An arginine stood out at the binding site, a positive charge on a mostly helical surface rich in hydrophobic and acidic side chains. The target was an acyl carrier protein from Actinocrinis sp., possibly a single domain of it, and the binder was an antibody Fv. Every structure here was predicted, and every effect came from a computed assessment of the interface, not from a measurement.

Target sequence: MNARMLTLAPEQREAALREWLVHRLARYLGRLDIDPLVPLAEYGIDSLVALNLYGDVEEELGLPVDVTVVLDYPTVAALAEHLSQQADDSRAQSGTIAPGGTPPRDGRNSERSRP

Starting antibody: VH: EVQLVQSGAEVKKPGESLKISCKGSGYRFNKYLLGWVRQMPGKGLEWMGIIAPAFGNARYSPSFQGQVTISADKSISTAYLQWSSLKASDTAMYYCARVHRHTQAFDFWGQGTLVTVSS VL: DIVMTQSPDSLAVSLGERATINCKSSQSLVDSENQKDNLAWYQQKPGQPPKLLIYWASTRASGVPDRFSGSGSGTDFTLTISSLQAEDVAVYYCQQQLLFSYTFGQGTKVEIK

Computed backbone of the complex, before any changes:
Amino acid sequence: MNARMLTLAPEQREAALREWLVHRLARYLGRLDIDPLVPLAEYGIDSLVALNLYGDVEEELGLPVDVTVVLDYPTVAALAEHLSQQADDSRAQSGTIAPGGTPPRDGRNSERSRP
Amino acid sequence: EVQLVQSGAEVKKPGESLKISCKGSGYRFNKYLLGWVRQMPGKGLEWMGIIAPAFGNARYSPSFQGQVTISADKSISTAYLQWSSLKASDTAMYYCARVHRHTQAFDFWGQGTLVTVSS
Amino acid sequence: DIVMTQSPDSLAVSLGERATINCKSSQSLVDSENQKDNLAWYQQKPGQPPKLLIYWASTRASGVPDRFSGSGSGTDFTLTISSLQAEDVAVYYCQQQLLFSYTFGQGTKVEIK
Repeated sequence: MNARMLTLAPEQREAALREWLVHRLARYLGRLDIDPLVPLAEYGIDSLVALNLYGDVEEELGLPVDVTVVLDYPTVAALAEHLSQQADDSRAQSGTIAPGGTPPRDGRNSERSRP
Repeated sequence: EVQLVQSGAEVKKPGESLKISCKGSGYRFNKYLLGWVRQMPGKGLEWMGIIAPAFGNARYSPSFQGQVTISADKSISTAYLQWSSLKASDTAMYYCARVHRHTQAFDFWGQGTLVTVSS
Repeated sequence: DIVMTQSPDSLAVSLGERATINCKSSQSLVDSENQKDNLAWYQQKPGQPPKLLIYWASTRASGVPDRFSGSGSGTDFTLTISSLQAEDVAVYYCQQQLLFSYTFGQGTKVEIK
């Protein structure tokens, strides 16, 4: 899998990201049956796996992510949805950048909590 | 470019504590695992453990579990190897190394810290 | 724990001749997802830190001369120096990287005969 999946339509992209994440976690955990809806903590994921996974996301997919994102998106399904939305936001900003930009709609970490 | 700079050589007595450091530069320190390796005089390489600096969690080789503490201060891009009570058998060269995310190979190494423990 | 065993412990080879170093793992190092072997080779010259030569059993790291090659799969691996140069005098280590474990072989010293 590579950055090509990020050009898919949103639903197809989210599904591709889910599969990609399952395969990476299976490799890092030595397990075959990662359920995208089960919290990653139940699989014994630790900070070593999390750091490596999010490093892979940044390097292979070109999506800058905070390594703490696992706290907000604790399942493969939630993380894949987040990454799919992040890919849309990144492409929209690079394609048509207006003065001042449009912030994300969801309100979580909406920039107002930063110094 | 990528550099891992370790603290200087140490001469200690048995029973003393010690904390040695490894500072990374030229890369995103908090985005890579970092490993510690021991090399006793005239002997081979032994991995001691690894750390995720962004989280502060470490994993130890079974031979070193409970023998040392690996930690990091991500705000200054520095990892640490620490003993609460040194033994003469801790006399060795200690290396830190960056762990490549995909291959898990140690692709960049520090210069080493010589620790000598003798009465 | 995975045990890594190198052979021979030391090797004397004439300049320009082939040096062959073997490494055996107590269990398969093949990654089930990407089909690559979690095996690296390092060179350590006297008084220097180790240097990565080969990763994924057979891929040369950046800047490593073509005379270094890695081969093998599963549990049996080989490092070959096709034409030994004076600067290749060093100790060579294999290392496994399965599941965040990083065991080294005991090392093989290569000397000029």

Residues were numbered sequentially along each chain, without an antibody numbering scheme. Each candidate was built on and compared with the best design so far, called the template.

In the starting model, heavy-chain Leu33, Ile50 and Phe55 and light-chain Phe100 covered a hydrophobic patch around target Leu48 and Leu51. Heavy-chain Lys31, Arg59 and Arg101 paired with target Glu58, Asp46 and Glu59, respectively. The distinctive arginine, Arg27, faced light-chain Asp31 and Glu33.

## Candidate 1: CDR-L1 and CDR-L3

Light-chain D31Y, E33Y and L99Q together gave a large predicted loss. In the template, Asp31 had formed a salt bridge with target Arg27, Glu33 had rested against target His23 and Arg27, and Leu99 had only grazed the stretch from Arg27 to Gly30. The candidate could not be placed on the target with confidence. Replacing both acids with bulky rings may have disrupted the fit around the arginine, but no single edit could be blamed. The starting design remained the template.

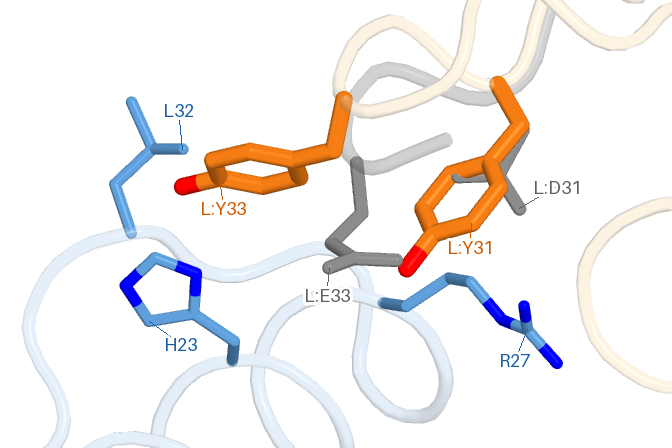
Light-chain E33Y and D31Y with target His23, Arg27 and Leu32; in the close-ups, old side chains are gray, new ones orange and target residues blue. Only one of the repeated predictions is pictured each time, with dashes for its possible hydrogen bonds; some don't hold up in repeat predictions, and the text doesn't count them.

## Candidate 2: CDR-H2, CDR-H3 and CDR-L1

With heavy-chain A54L and H102E and light-chain E33Y, computed binding went up. Heavy-chain Leu54 packed against target Val67, which the shorter alanine had hardly reached. Heavy-chain His102 had hydrogen-bonded to target Glu60, whereas Glu102 lay against Arg27 and made a backbone hydrogen bond with it. Light-chain Tyr33 spread over target His23, Ala26 and Leu32, a largely nonpolar surface suited to a ring.

Nearby, heavy-chain Phe55 picked up target Tyr54 and heavy-chain Arg101 gained a salt bridge to Asp56, while light-chain Asp31 and Phe100 lost some packing. The credit could not be divided among the edits, although E33Y was evidently tolerable in this company. All three were carried into the new template.

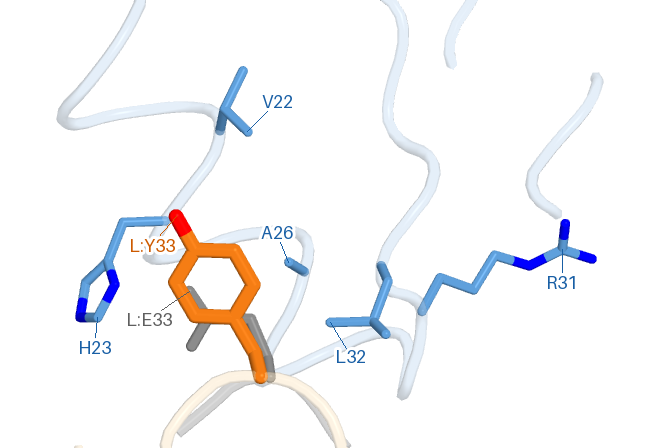
Light-chain E33Y with target Val22, His23, Ala26, Arg31 and Leu32.

## Candidate 3: heavy-chain position 32

The predicted effect of heavy-chain Y32F, in CDR-H1, was negative. Tyr32 had both packed against target Glu59 and hydrogen-bonded to it. Phenylalanine, lacking the hydroxyl, lost that partner and touched Glu111 in the target's C-terminal tail instead. Heavy-chain His100 also picked up the tail, while heavy-chain Phe55 lost target Tyr54. The new contacts apparently did not compensate for the bond to Glu59, and tyrosine was kept.

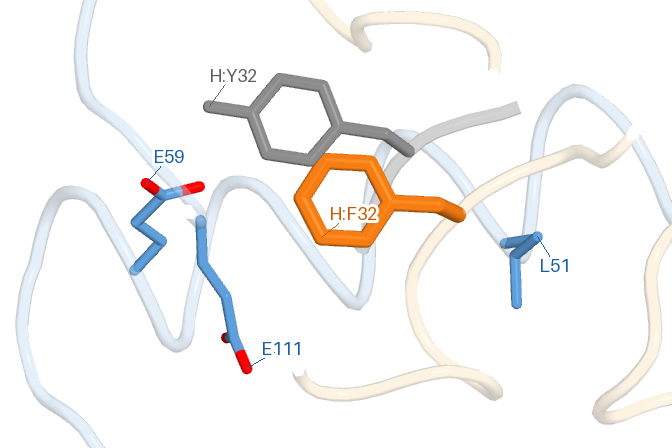
Heavy-chain Y32F with target Leu51, Glu59 and Glu111.

## Candidate 4: CDR-H1 and CDR-H2

Heavy-chain N30S, N57F and R59I sent computed binding sharply down. Asn30 had been marginal, just brushing target Leu51, but Asn57 had sat against Ser47, and Arg59 had combined a salt bridge to Asp46 with packing on Leu48. No reliable pose emerged. Losing the charge pair and crowding Ser47 with a ring were both plausible causes that this combination could not separate. None of the edits was retained.

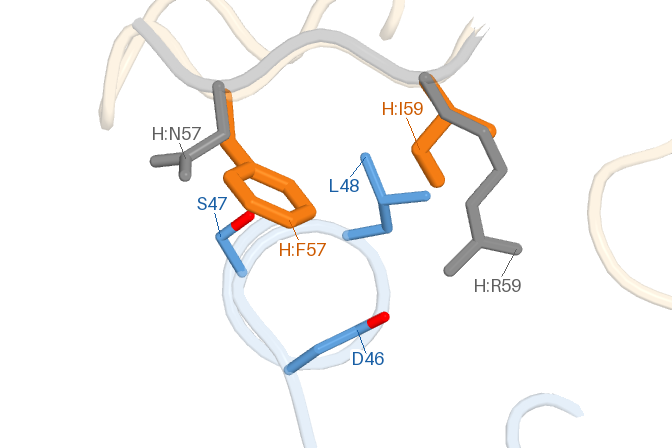
Heavy-chain N57F and R59I with target Asp46, Ser47 and Leu48.

## Candidate 5: heavy-chain position 102

Heavy-chain E102Y, in CDR-H3, produced a predicted loss. Tyrosine preserved the backbone hydrogen bond with target Arg27, but its side chain packed against Arg24 instead of Arg27. Neighboring heavy-chain Arg101 added packing on Glu59. With target arginines so close, a negative charge probably suited this position better than a neutral ring. Glu102 stayed in the template.

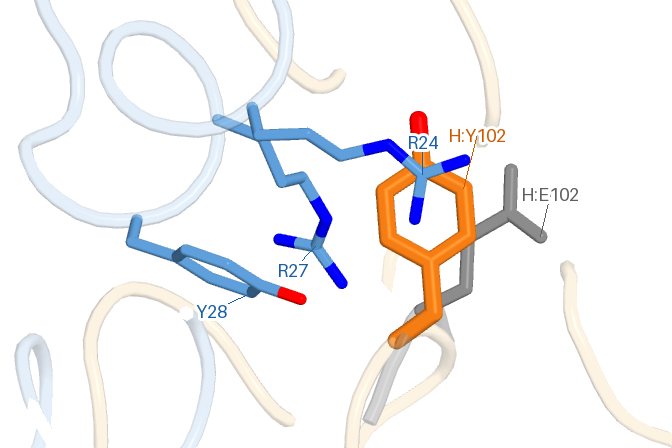
Heavy-chain E102Y with target Arg24, Arg27 and Tyr28.

## Candidate 6: heavy-chain position 52

For heavy-chain A52F, in CDR-H2, the predicted effect was strongly negative. The alanine's methyl group had packed directly against target Leu51, and with phenylalanine there the complex had no trustworthy pose. Although the surface was hydrophobic, there was probably no room for a ring where the two proteins already met so closely. Alanine was retained.

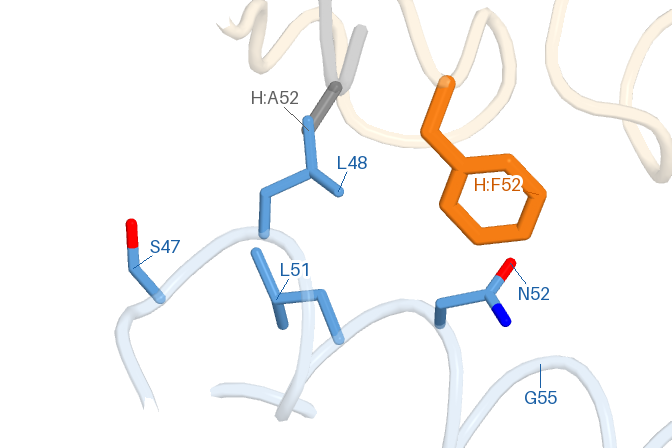
Heavy-chain A52F with target Ser47, Leu48, Leu51, Asn52 and Gly55.

## Candidate 7: heavy-chain position 102

Computed binding went down steeply with heavy-chain E102K. Lysine gave up the glutamate's packing and backbone hydrogen bond with target Arg27, and made only glancing contact with Glu59. The whole pose shifted: heavy-chain Tyr32 lost its hydrogen bond to Glu59, and heavy-chain Phe55 lost Tyr54 while gaining Leu71.

Repulsion from Arg27 was a reasonable explanation, since the predictions put the acid first, neutral tyrosine behind it and the base far behind. The template was unchanged.

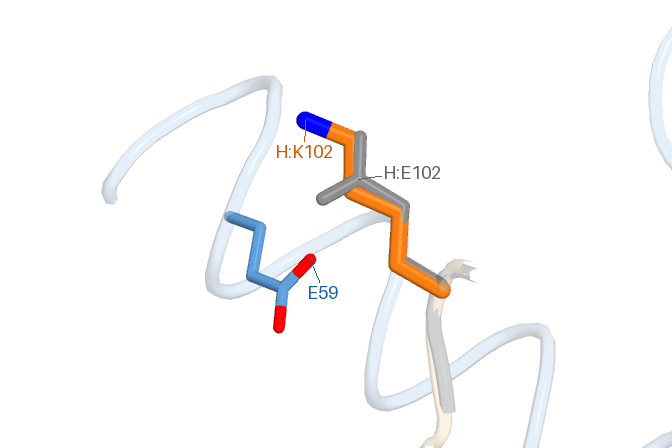
Heavy-chain E102K with target Glu59.

## Candidate 8: light-chain position 100

Light-chain F100Y, in CDR-L3, came out as a predicted loss. Tyrosine kept the phenylalanine's packing on target Leu48 and Val49 and even added a hydrogen bond to Asn52, so the contacts did not explain the result. One possibility was that partly burying a hydroxyl beside this hydrophobic patch cost more than the bond returned. Phe100 was kept.

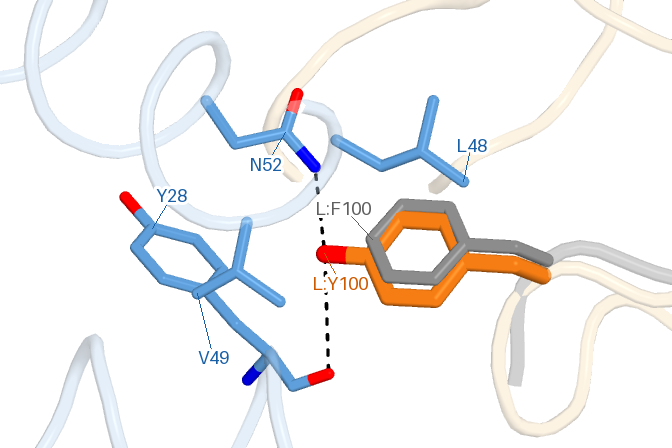
Light-chain F100Y with target Tyr28, Leu48, Val49 and Asn52.

## Candidate 9: CDR-H1, CDR-L1 and CDR-L3

Combining heavy-chain L33W with light-chain D31Y and L99W had a strongly negative predicted effect. Heavy-chain Leu33 had been seated on target Leu48 and Leu51. Light-chain Asp31 had only skimmed Arg27 in this comparison, as had light-chain Leu99 with target Tyr28, Leu29 and Gly30. The candidate found no dependable placement. Every edit added a large aromatic group, so crowding seemed likely, though its source was unresolved. The template stood.

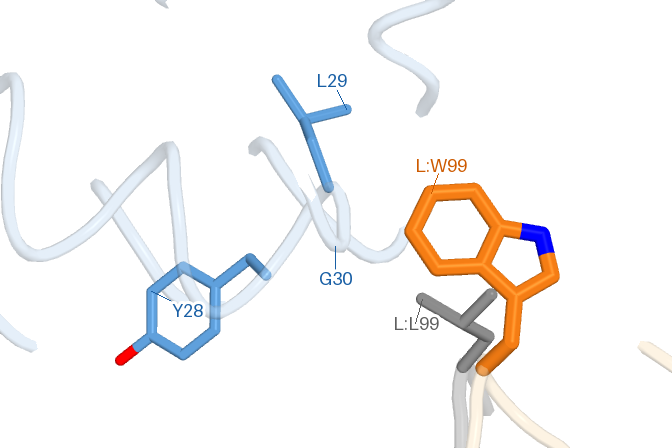
Light-chain L99W with target Tyr28, Leu29 and Gly30.

## Candidate 10: heavy-chain position 32

Heavy-chain Y32G led to a large predicted loss. Glycine removed both the ring and the hydroxyl that had engaged target Glu59, and the pose became uncertain. The drop exceeded that for phenylalanine, suggesting that the ring mattered in its own right, perhaps by filling space or supporting CDR-H1. Glycine's flexibility may also have loosened the loop. Tyr32 stayed.

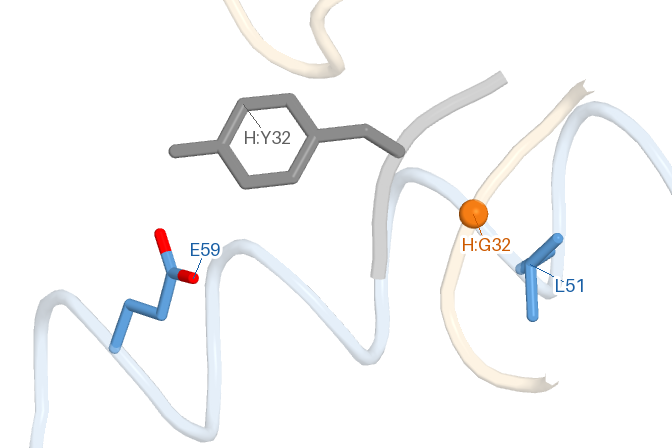
Heavy-chain Y32G with target Leu51 and Glu59.

## Candidate 11: light-chain position 33

With light-chain Y33L, in CDR-L1, computed binding went down. Leucine reached the same target residues as tyrosine, His23, Ala26 and Leu32, so no missing partner accounted for the change. A broad, flat ring may simply have covered this surface better than a branched aliphatic chain. The template kept its tyrosine.

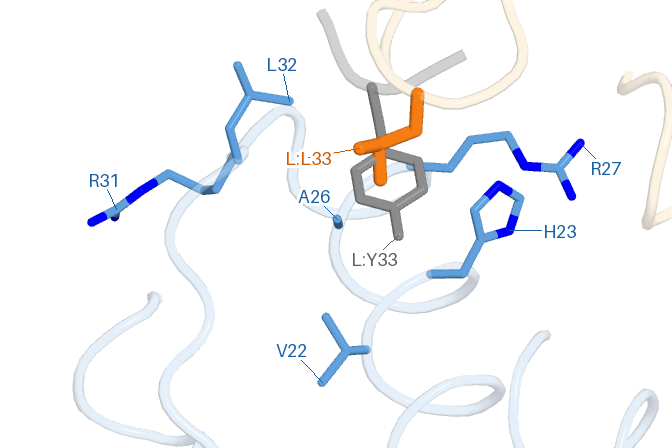
Light-chain Y33L with target Val22, His23, Ala26, Arg27, Arg31 and Leu32.

## Candidate 12: heavy-chain position 31

Heavy-chain K31L, in CDR-H1, brought a predicted gain. Lysine had touched target Gly55 and formed a salt bridge with Glu58. Leucine gave up the charge pair but packed against Gly55, Glu58 and Glu59 together.

A glycine leaves an open patch on a helix, and the flanking glutamates have nonpolar stems, so leucine plausibly fitted this shallow surface well. An exposed salt bridge, competing with water, may have been worth less than that fit. This candidate became the template.

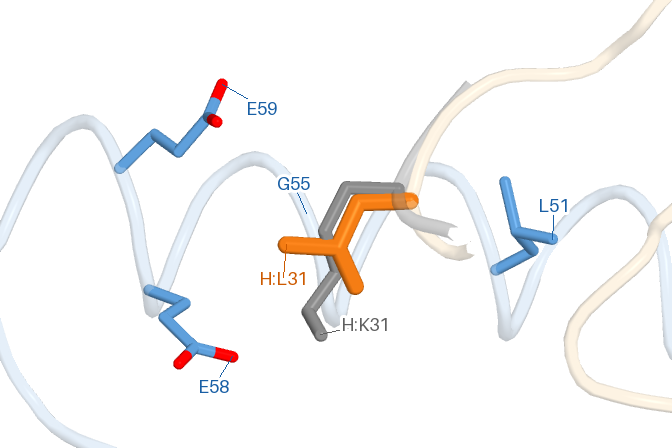
Heavy-chain K31L with target Leu51, Gly55, Glu58 and Glu59.

## Candidate 13: light-chain position 31

The predicted effect of light-chain D31A, in CDR-L1, was positive. In this template Asp31 had formed a salt bridge with target Arg27, whereas alanine made no lasting contact with the target. Arg27 instead packed against heavy-chain Glu102 and formed a salt bridge with it, giving up its backbone hydrogen bond with that residue and a hydrogen bond to light-chain Asn38. Heavy-chain Gln104 gained a hydrogen bond to target Asn52, and light-chain Phe100 lost contact with Tyr28.

The benefit therefore seemed indirect: removing a competing acid may have freed the arginine to settle against CDR-H3. Ala31 joined the template.

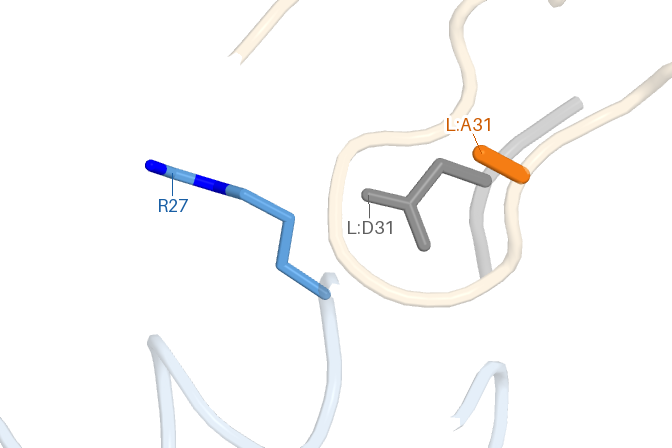
Light-chain D31A with target Arg27.

## Candidate 14: CDR-H2

Computed binding went far down when heavy-chain P53M, L54I and R59H were introduced together. Methionine, like the proline before it, scarcely met target Leu51. Ile54 kept the leucine's contact with Val67 and added Leu51. His59 still packed on Leu48 but lost the arginine's salt bridge to Asp46. Heavy-chain Phe55 and Gln104 also lost their contacts with target Tyr54 and Asn52, respectively.

The broken salt bridge was a natural suspect, but replacing proline could also have altered the loop's shape. All three edits were discarded.

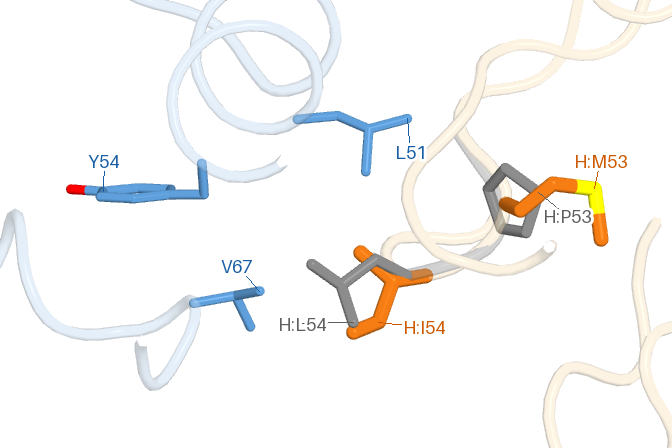
Heavy-chain L54I and P53M with target Leu51, Tyr54 and Val67.

## Candidate 15: light-chain position 100

Light-chain F100L had a negative predicted effect. The smaller leucine held on to target Leu48 but no longer reached Val49, and the hydrogen bond between heavy-chain Gln104 and target Asn52 disappeared. Taken with the tyrosine result, this suggested a need for both the reach of a ring and a wholly nonpolar side chain. Phenylalanine remained.

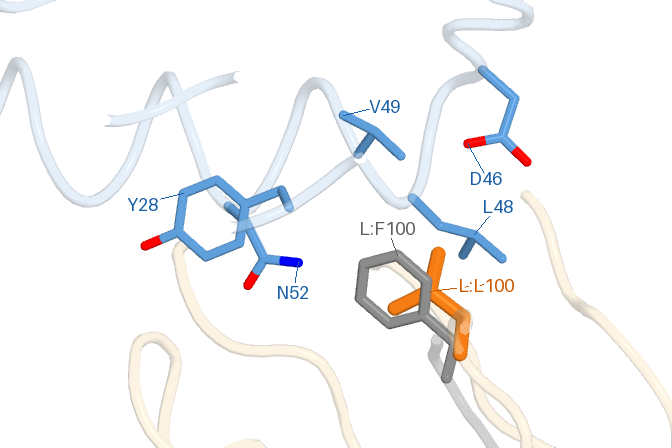
Light-chain F100L with target Tyr28, Asp46, Leu48, Val49 and Asn52.

## Candidate 16: heavy-chain position 101

A large predicted loss followed heavy-chain R101Y, in CDR-H3. Arg101 had lain along target Asn52 and Gly55, hydrogen-bonded to the Gly55 backbone and formed salt bridges with Asp56 and Glu59. With tyrosine, no convincing complex was modelled. A rigid, neutral ring presumably could not reproduce the arginine's combination of reach, hydrogen bonding and charge. The edit was dropped.

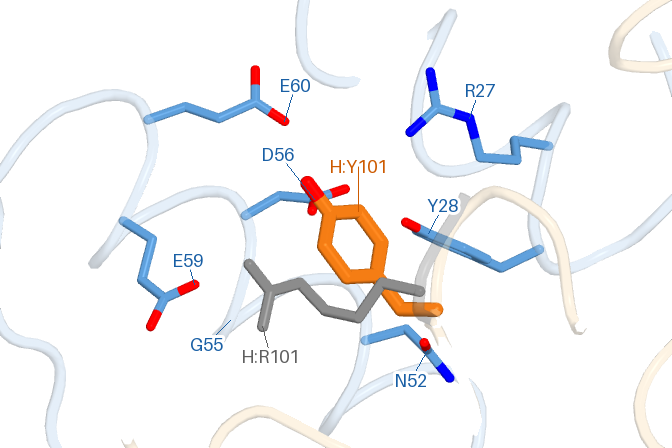
Heavy-chain R101Y with target Arg27, Tyr28, Asn52, Gly55, Asp56, Glu59 and Glu60.

## Candidate 17: heavy-chain position 101

Heavy-chain R101E drove computed binding down by a wide margin. Glutamate put a negative charge where arginine had bridged target Asp56 and Glu59, and again the pose could not be established. Repulsion may have contributed, but neutral tyrosine had also fared very poorly, so the shared cause was more likely the loss of the arginine's interactions. Arg101 was kept.

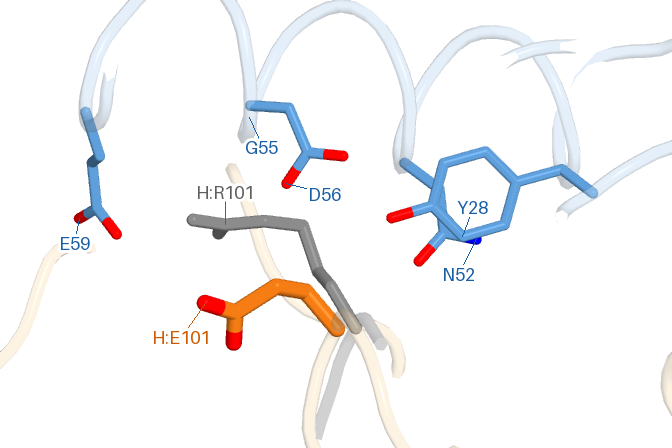
Heavy-chain R101E with target Tyr28, Asn52, Gly55, Asp56 and Glu59.

## The final design

Candidate 13 was the best design overall, with a confidently modelled interface and a large predicted gain over the start. It carried heavy-chain K31L, A54L and H102E and light-chain D31A and E33Y.

Final antibody: VH: EVQLVQSGAEVKKPGESLKISCKGSGYRFNLYLLGWVRQMPGKGLEWMGIIAPLFGNARYSPSFQGQVTISADKSISTAYLQWSSLKASDTAMYYCARVHRETQAFDFWGQGTLVTVSS VL: DIVMTQSPDSLAVSLGERATINCKSSQSLVASYNQKDNLAWYQQKPGQPPKLLIYWASTRASGVPDRFSGSGSGTDFTLTISSLQAEDVAVYYCQQQLLFSYTFGQGTKVEIK

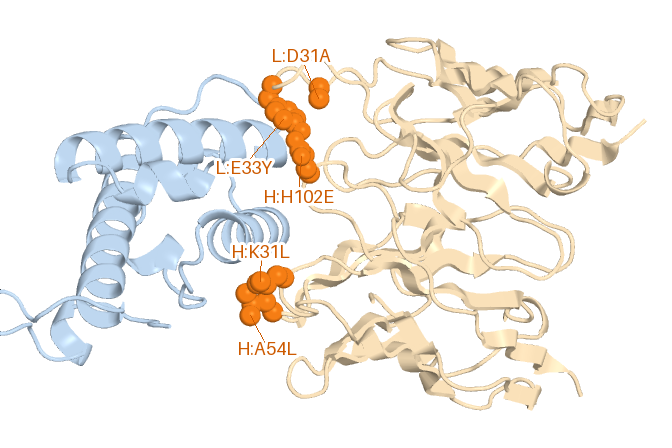
The whole final complex, with the target in pale blue, the antibody in pale orange and side chains that differ from the start as orange spheres.

## What the predictions favored

On the target's acidic side, the predictions favored arginine at heavy-chain 101 for Asp56 and Glu59, and tyrosine at heavy-chain 32, with both ring and hydroxyl, for Glu59. Leucine was preferred to lysine at heavy-chain 31 over target Gly55, while heavy-chain Arg28 paired with Glu58 in the final model. Heavy-chain Arg59 against Asp46 looked worth keeping, though it was only changed alongside other residues.

The hydrophobic patch called for closely fitted nonpolar side chains: a small alanine at heavy-chain 52 against target Leu51, and phenylalanine at light-chain 100 across Leu48 and Val49. Heavy-chain Leu33, Ile50, Leu54 and Phe55 completed this packing, without being tested individually.

Around target Arg27, the favored arrangement was glutamate at heavy-chain 102, alanine at light-chain 31 and tyrosine at light-chain 33, whose ring finally covered His23, Ala26 and Arg27.

The predictions argued against a positive charge facing Arg27, a bulky residue at heavy-chain 52, replacing heavy-chain Arg101 or Tyr32, and adding several large rings at once. An extra hydrogen bond or salt bridge did not by itself make for better computed binding.